A nanobody against a carboxymuconolactone decarboxylase family protein

The target, a bacterial protein of the carboxymuconolactone decarboxylase family: MKLPDTYRGVNARYPEVARAFQALGDAIHSAGPLTERERRLVKLAIAVGARLEGGVHSNARKCLYSGMQPDEVRQVALLALTTIGFPSMAAALTWIEDVIGSAKAGSHDAAAEPEEP

The starting binder, a nanobody of 124 residues: AVQLQASGGGFVQPGGSLRLSCAASGFSLSTDNMGWFRQAPGKEREFVSYIGRGGDFTYYADSVKGRFTISRDNSKNTVYLQMNSLRAEDTATYYCAKFKEDGNIKDPGGYDYWGQGTQVTVSS

A model of the two together, with the target as the first chain:
Amino acid sequence: MKLPDTYRGVNARYPEVARAFQALGDAIHSAGPLTERERRLVKLAIAVGARLEGGVHSNARKCLYSGMQPDEVRQVALLALTTIGFPSMAAALTWIEDVIGSAKAGSHDAAAEPEEP
Amino acid sequence: AVQLQASGGGFVQPGGSLRLSCAASGFSLSTDNMGWFRQAPGKEREFVSYIGRGGDFTYYADSVKGRFTISRDNSKNTVYLQMNSLRAEDTATYYCAKFKEDGNIKDPGGYDYWGQGTQVTVSS
Repeated sequence: MKLPDTYRGVNARYPEVARAFQALGDAIHSAGPLTERERRLVKLAIAVGARLEGGVHSNARKCLYSGMQPDEVRQVALLALTTIGFPSMAAALTWIEDVIGSAKAGSHDAAAEPEEP
Repeated sequence: AVQLQASGGGFVQPGGSLRLSCAASGFSLSTDNMGWFRQAPGKEREFVSYIGRGGDFTYYADSVKGRFTISRDNSKNTVYLQMNSLRAEDTATYYCAKFKEDGNIKDPGGYDYWGQGTQVTVSS
């Protein structure tokens, strides 16, 4: 019982907006000296701080699929505690555990969500 | 000299089981992420399974999930692949490999040391 995938609808209805958004993401990724690992951790932290469940799922997957340990990914949520408070940190940790658990079981429920740029 | 030694292959009937081993020498597996790949004749090397250095994150190709289980025993400096419910399409040379920090776990290019392969043949 998933919520409707508004991201898919936007991409289909407004393809020029979707292409421009992807191009912006690509430009941002290449604009400075951070490594891919550093960028992945920062983007995960931003999604945690913004309390974006889909963003946390997507960025946590990218971290794990690049060989990061689960505890490294969990620590990103923990680092947010003193800024966003315990309930928000715990929610983000739950979203990270969704991804870790899905990968262990071979399930792709969380992995089936659209990738954010 | 860093070495990875894959073993445990053989001939098995469909539905049977095998347990592959990947033993490391010259370094400690406890600090390394590891993967299994396979290559059938005429095909590209294909991702099978991955295990993180802590053992608490594993990942499987869709074609093997539910049938194969990756594990590690750091006291024996060894990674295992338990293969159950084997099928003819599982016939391949199986390779274990050590992941490097800047790759994708499913991409052979993400790995910098490869073991010798061990042949698994599932006879029909």

The site comprises target residues Leu64 to Pro70, where a short loop joins two helices, and a second stretch around Ala103. Numbering is sequential along each chain and follows no antibody scheme. The binder's Asn33, in CDR1, hydrogen bonds to the target's Gln69 and Gly67 backbone. CDR2 lies against target Leu64, Tyr65, Gln69, Pro70 and Ala103, while CDR3 covers Tyr65 to Gly67. All structures and outcomes here are computed, with no laboratory measurement. Each variant is made from, and compared with, the best design so far.

In silico, mutating binder isoleucine 105 to tyrosine should lower affinity for the target. In CDR3, Ile105 rests against the target's Tyr65, and their backbones share a hydrogen bond. The variant cannot be placed reliably, but a larger ring may disturb this close pairing.

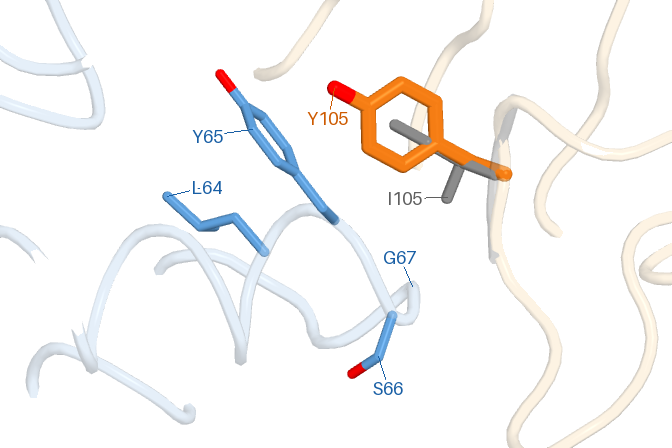
Isoleucine 105 (gray) to tyrosine (orange), overlaid on the earlier pose, with target Leu64 to Gly67 in blue. The close-ups each come from a single predicted structure, whose polar contacts are dashed; some don't hold up in repeat predictions, and the text doesn't count them.

With glycine 54 to leucine in CDR2, the binder is predicted to bind about as tightly. The Gly54 backbone hydrogen bonds to target Gln69, whereas leucine only grazes that residue, suggesting that the bond is dispensable. Glycine stays.

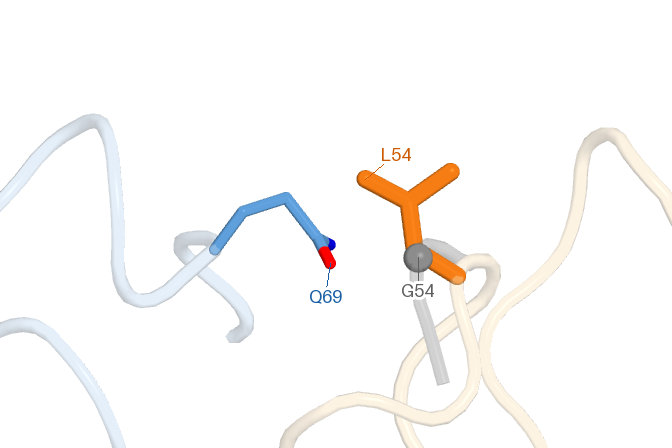
Glycine 54 to leucine, with target Gln69.

Predicted binding after mutating aspartate 56 to phenylalanine is reduced. This CDR2 aspartate lies against target Pro70, near the similarly charged Asp71. Removing a repulsion might seem helpful, yet the variant has no dependable pose, so aspartate may offer something that outweighs it.

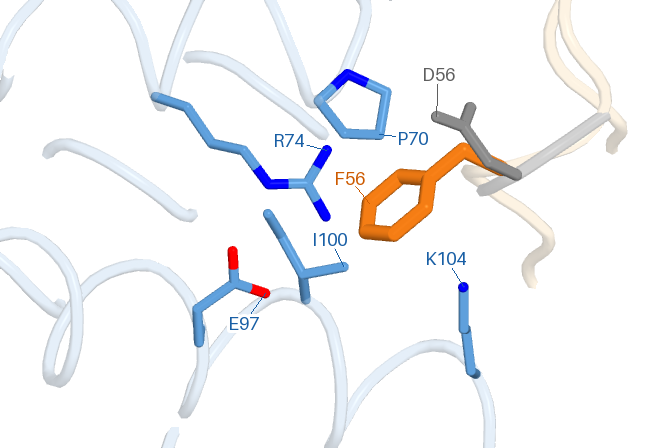
Aspartate 56 to phenylalanine, overlaid on the earlier pose, with target Pro70, Arg74, Glu97, Ile100 and Lys104.

Mutating tyrosine 50 to phenylalanine in CDR2 is expected to lower affinity. Tyr50 only brushes target Gly67, yet removing its hydroxyl leaves the pose uncertain. So faint a contact does not explain the loss.

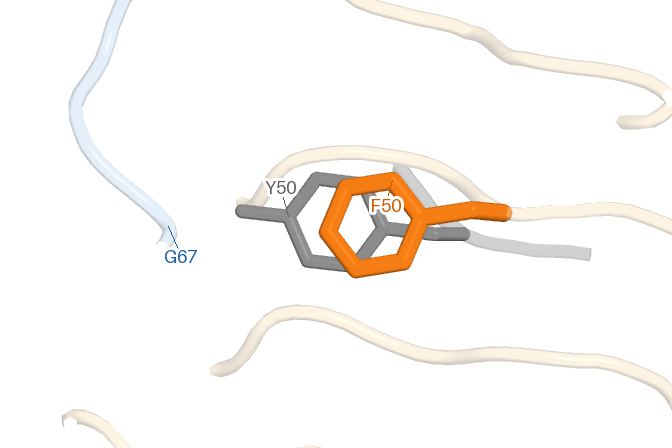
Tyrosine 50 to phenylalanine, with target Gly67.

With glycine 52 to asparagine in CDR2, the modelled binder appears to bind more tightly. Glycine scarcely reaches target Gln69, but asparagine hydrogen bonds to it. An amide can both donate and accept such bonds, which plausibly suits a glutamine partner. The mutation is carried forward.

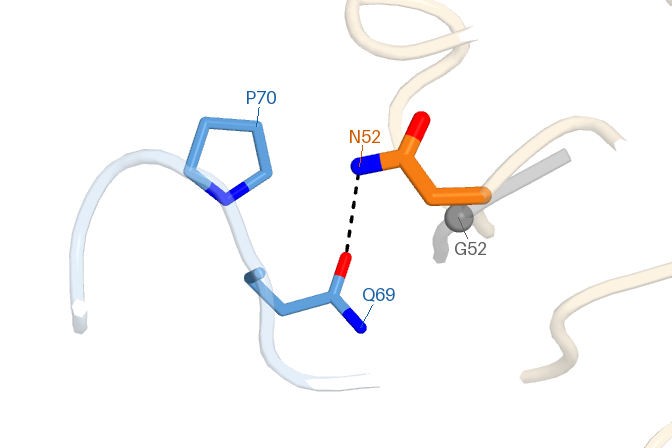
Glycine 52 to asparagine, with target Gln69 and Pro70.

Computed binding after mutating the new asparagine 52 to tryptophan is greatly reduced. The amide that bonded to target Gln69 is gone, and no reliable pose emerges. A bulky indole is probably a poor substitute for that small polar group.

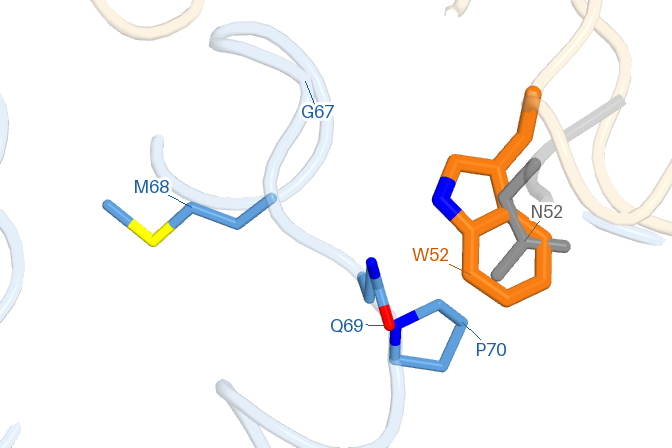
Asparagine 52 to tryptophan, with target Gly67 to Pro70.

In silico, aspartate 56 to valine should lower affinity sharply. Aspartate still rests on target Pro70 in the best design so far, whereas the variant cannot be positioned with confidence. Valine is small, so bulk alone is unlikely to be the difficulty here.

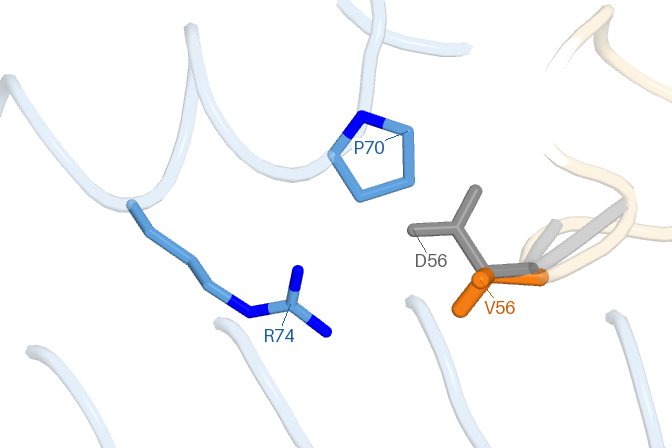
Aspartate 56 to valine, overlaid on the earlier pose, with target Pro70 and Arg74.

With aspartate 56 to isoleucine, the binder is predicted to bind far less tightly. A hydrocarbon might seem a natural partner for target Pro70, but again the pose is unresolved. All three replacements are nonpolar, suggesting that aspartate's polarity matters, perhaps for the shape of the loop.

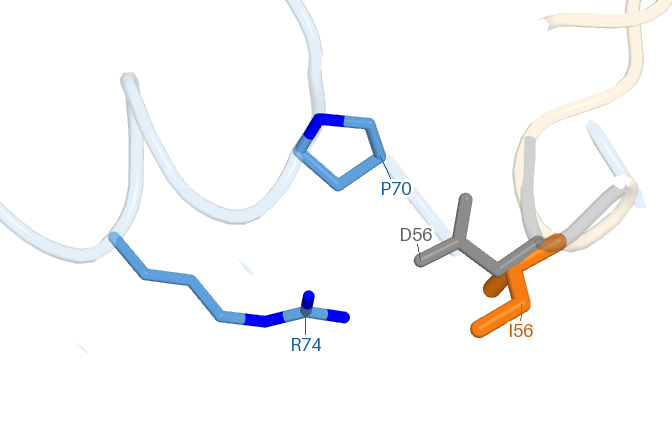
Aspartate 56 to isoleucine, overlaid on the earlier pose, with target Pro70 and Arg74.

Predicted binding after mutating tyrosine 59 to methionine is essentially unchanged. This CDR2 tyrosine touches target Tyr65 and Ala103, while methionine keeps only the Tyr65 contact. A flexible nonpolar chain seems sufficient, but tyrosine is retained.

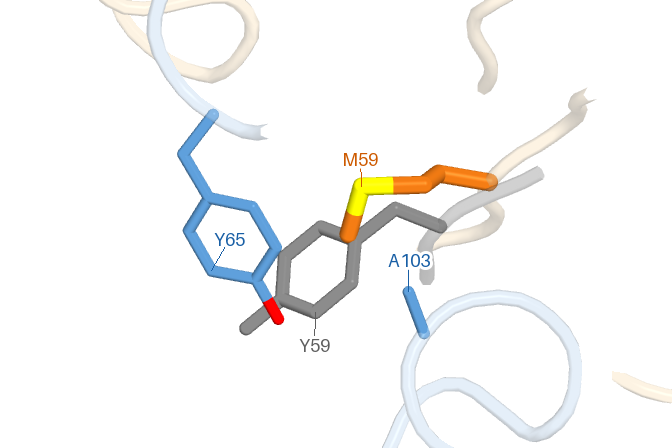
Tyrosine 59 to methionine, with target Tyr65 and Ala103.

Mutating phenylalanine 99 to leucine in CDR3 is expected to raise affinity. The ring presses against target Ser66 and Gly67, which leucine hardly touches. Less contact may help if the ring crowds the end of the target's helix, though the contacts alone do not establish this. Leu99 joins Asn52 in the best design so far.

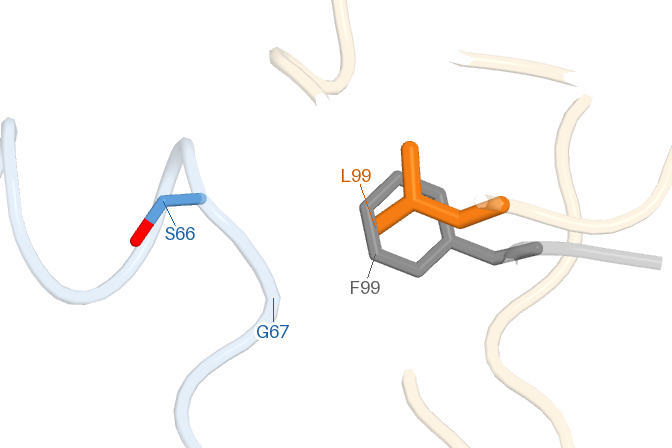
Phenylalanine 99 to leucine, with target Ser66 and Gly67.

With threonine 58 to isoleucine in CDR2, the modelled binder appears to bind just as tightly. Both residues only skim target Ala103 and Lys104, so the added nonpolar surface probably finds little to bury itself against. Threonine stays.

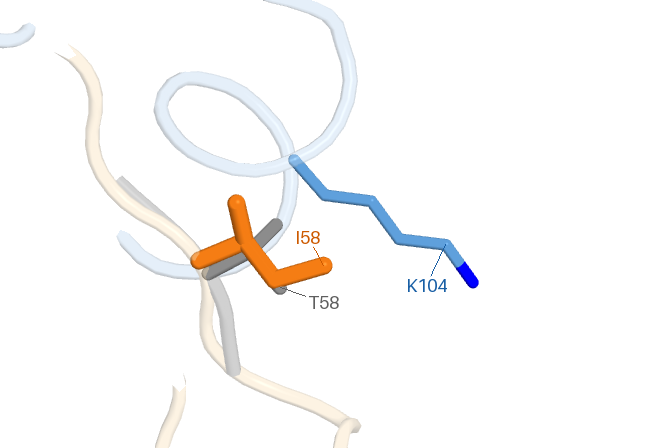
Threonine 58 to isoleucine, with target Lys104.

Computed binding after mutating tyrosine 59 to tryptophan is greatly reduced. Both rings meet target Tyr65 and Ala103, so the contacts leave the loss unexplained. Since methionine is tolerated, the larger, rigid indole may simply fit poorly.

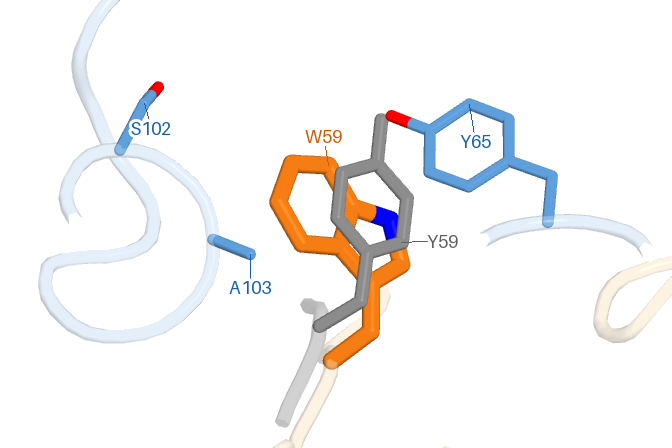
Tyrosine 59 to tryptophan, with target Tyr65, Ser102 and Ala103.

In silico, mutating binder lysine 106 to phenylalanine should raise affinity. This CDR3 position lies against target Tyr65 before and after. An aromatic ring plausibly complements the tyrosine better than a flexible, charged chain does. Phe106 is carried forward with Asn52 and Leu99.

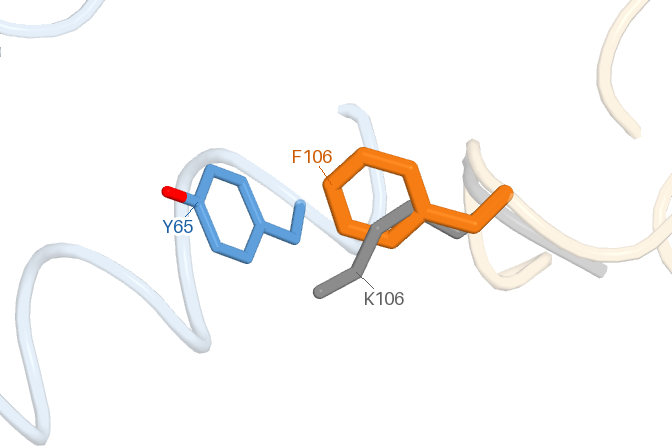
Lysine 106 to phenylalanine, with target Tyr65.

With asparagine 52 to glutamine, the binder is predicted to bind far less tightly. Glutamine touches target Gln69 and Pro70 but loses the hydrogen bond. Binder Asn33 also loses its bond to Gln69, and binder Asp56 its packing against Pro70. One extra methylene seems enough to unsettle the neighbouring contacts.

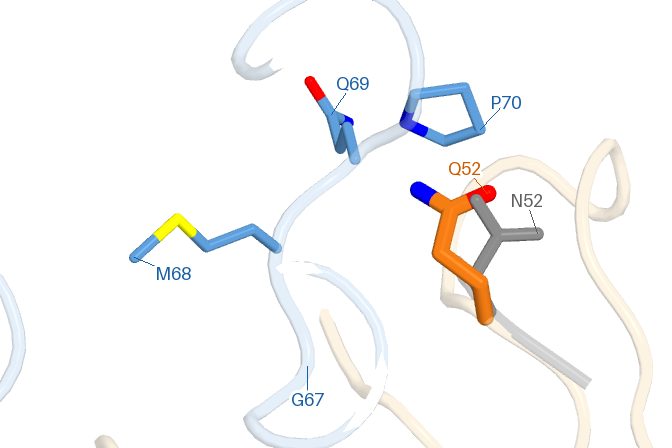
Asparagine 52 to glutamine, with target Gly67 to Pro70.

Predicted binding after mutating binder asparagine 104 to serine is about the same. Either residue at this CDR3 position makes only glancing contact with target Tyr65. The binder's framework Lys65 gains a hydrogen bond to the backbone of target Gly106, without evident benefit, and asparagine is kept.

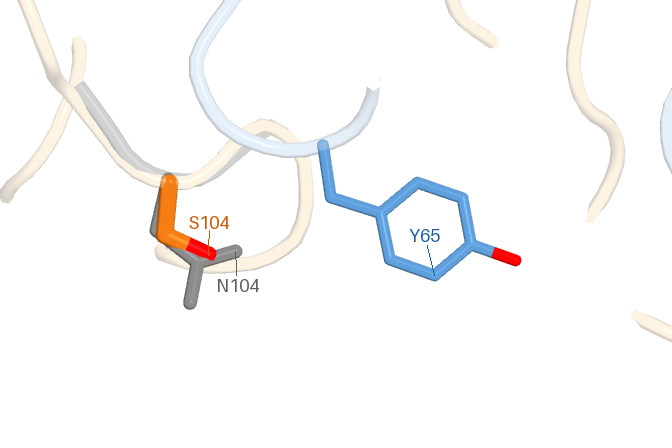
Asparagine 104 to serine, with target Tyr65.

Mutating asparagine 52 to isoleucine is expected to lower affinity sharply. Isoleucine is of similar size and still lies against target Gln69, but its side chain cannot hydrogen bond. Together with the glutamine variant, this suggests that both polarity and length matter.

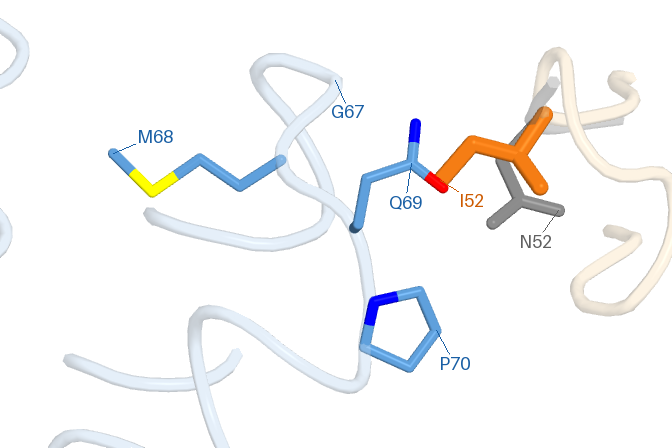
Asparagine 52 to isoleucine, with target Gly67 to Pro70.

With arginine 53 to serine in CDR2, the modelled binder appears to bind far less tightly. Arginine leans on target Gln69, whereas serine makes no consistent contact and the binder adopts a different pose. The long side chain may help set the binder's orientation.

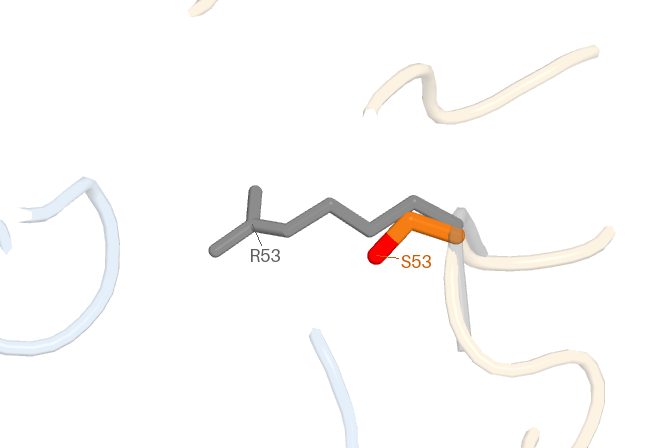
Arginine 53 to serine, with the earlier binder overlaid on the new pose and no target residue near enough to draw.

The best design overall combines glycine 52 to asparagine, phenylalanine 99 to leucine and lysine 106 to phenylalanine. Its predicted binding is far better than that of the starting design, and its interface is modelled with moderate confidence.

Its sequence: AVQLQASGGGFVQPGGSLRLSCAASGFSLSTDNMGWFRQAPGKEREFVSYINRGGDFTYYADSVKGRFTISRDNSKNTVYLQMNSLRAEDTATYYCAKLKEDGNIFDPGGYDYWGQGTQVTVSS

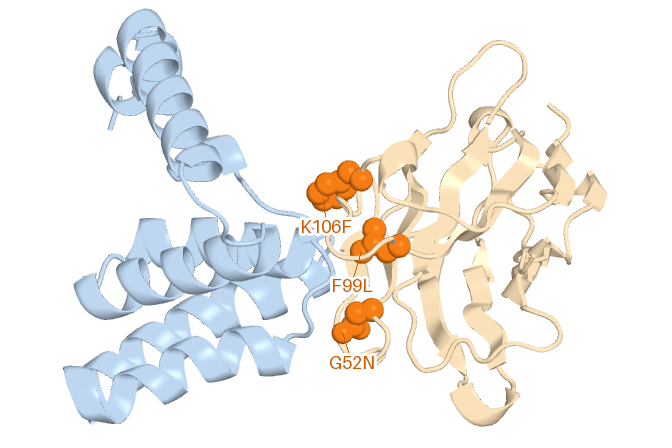
The whole final complex, with the target pale blue, the binder pale orange and the mutated side chains as orange spheres.

The predictions favor a binder organized around two target residues, Gln69 and Tyr65. Gln69 takes hydrogen bonds from the binder's Asn33, Asn52 and Gly54 backbone, with Arg53 packed alongside. The preferred side chains here are a short amide at 52, arginine over serine at 53, and aspartate at 56 beside target Pro70. Target Tyr65 appears to want nonpolar and aromatic neighbours, supplied by binder Phe57, Tyr59, Ile105 and Phe106, with methionine an acceptable alternative at 59. Nearby, leucine is favored over phenylalanine at binder position 99, while the mutations tried at 54, 58 and 104 make little difference.

The predictions argue against longer or nonpolar side chains at binder position 52, nonpolar ones at 56, tryptophan at 59, tyrosine at 105 and loss of the Tyr50 hydroxyl. On this surface, they favor matching length and polarity over simply adding bulk.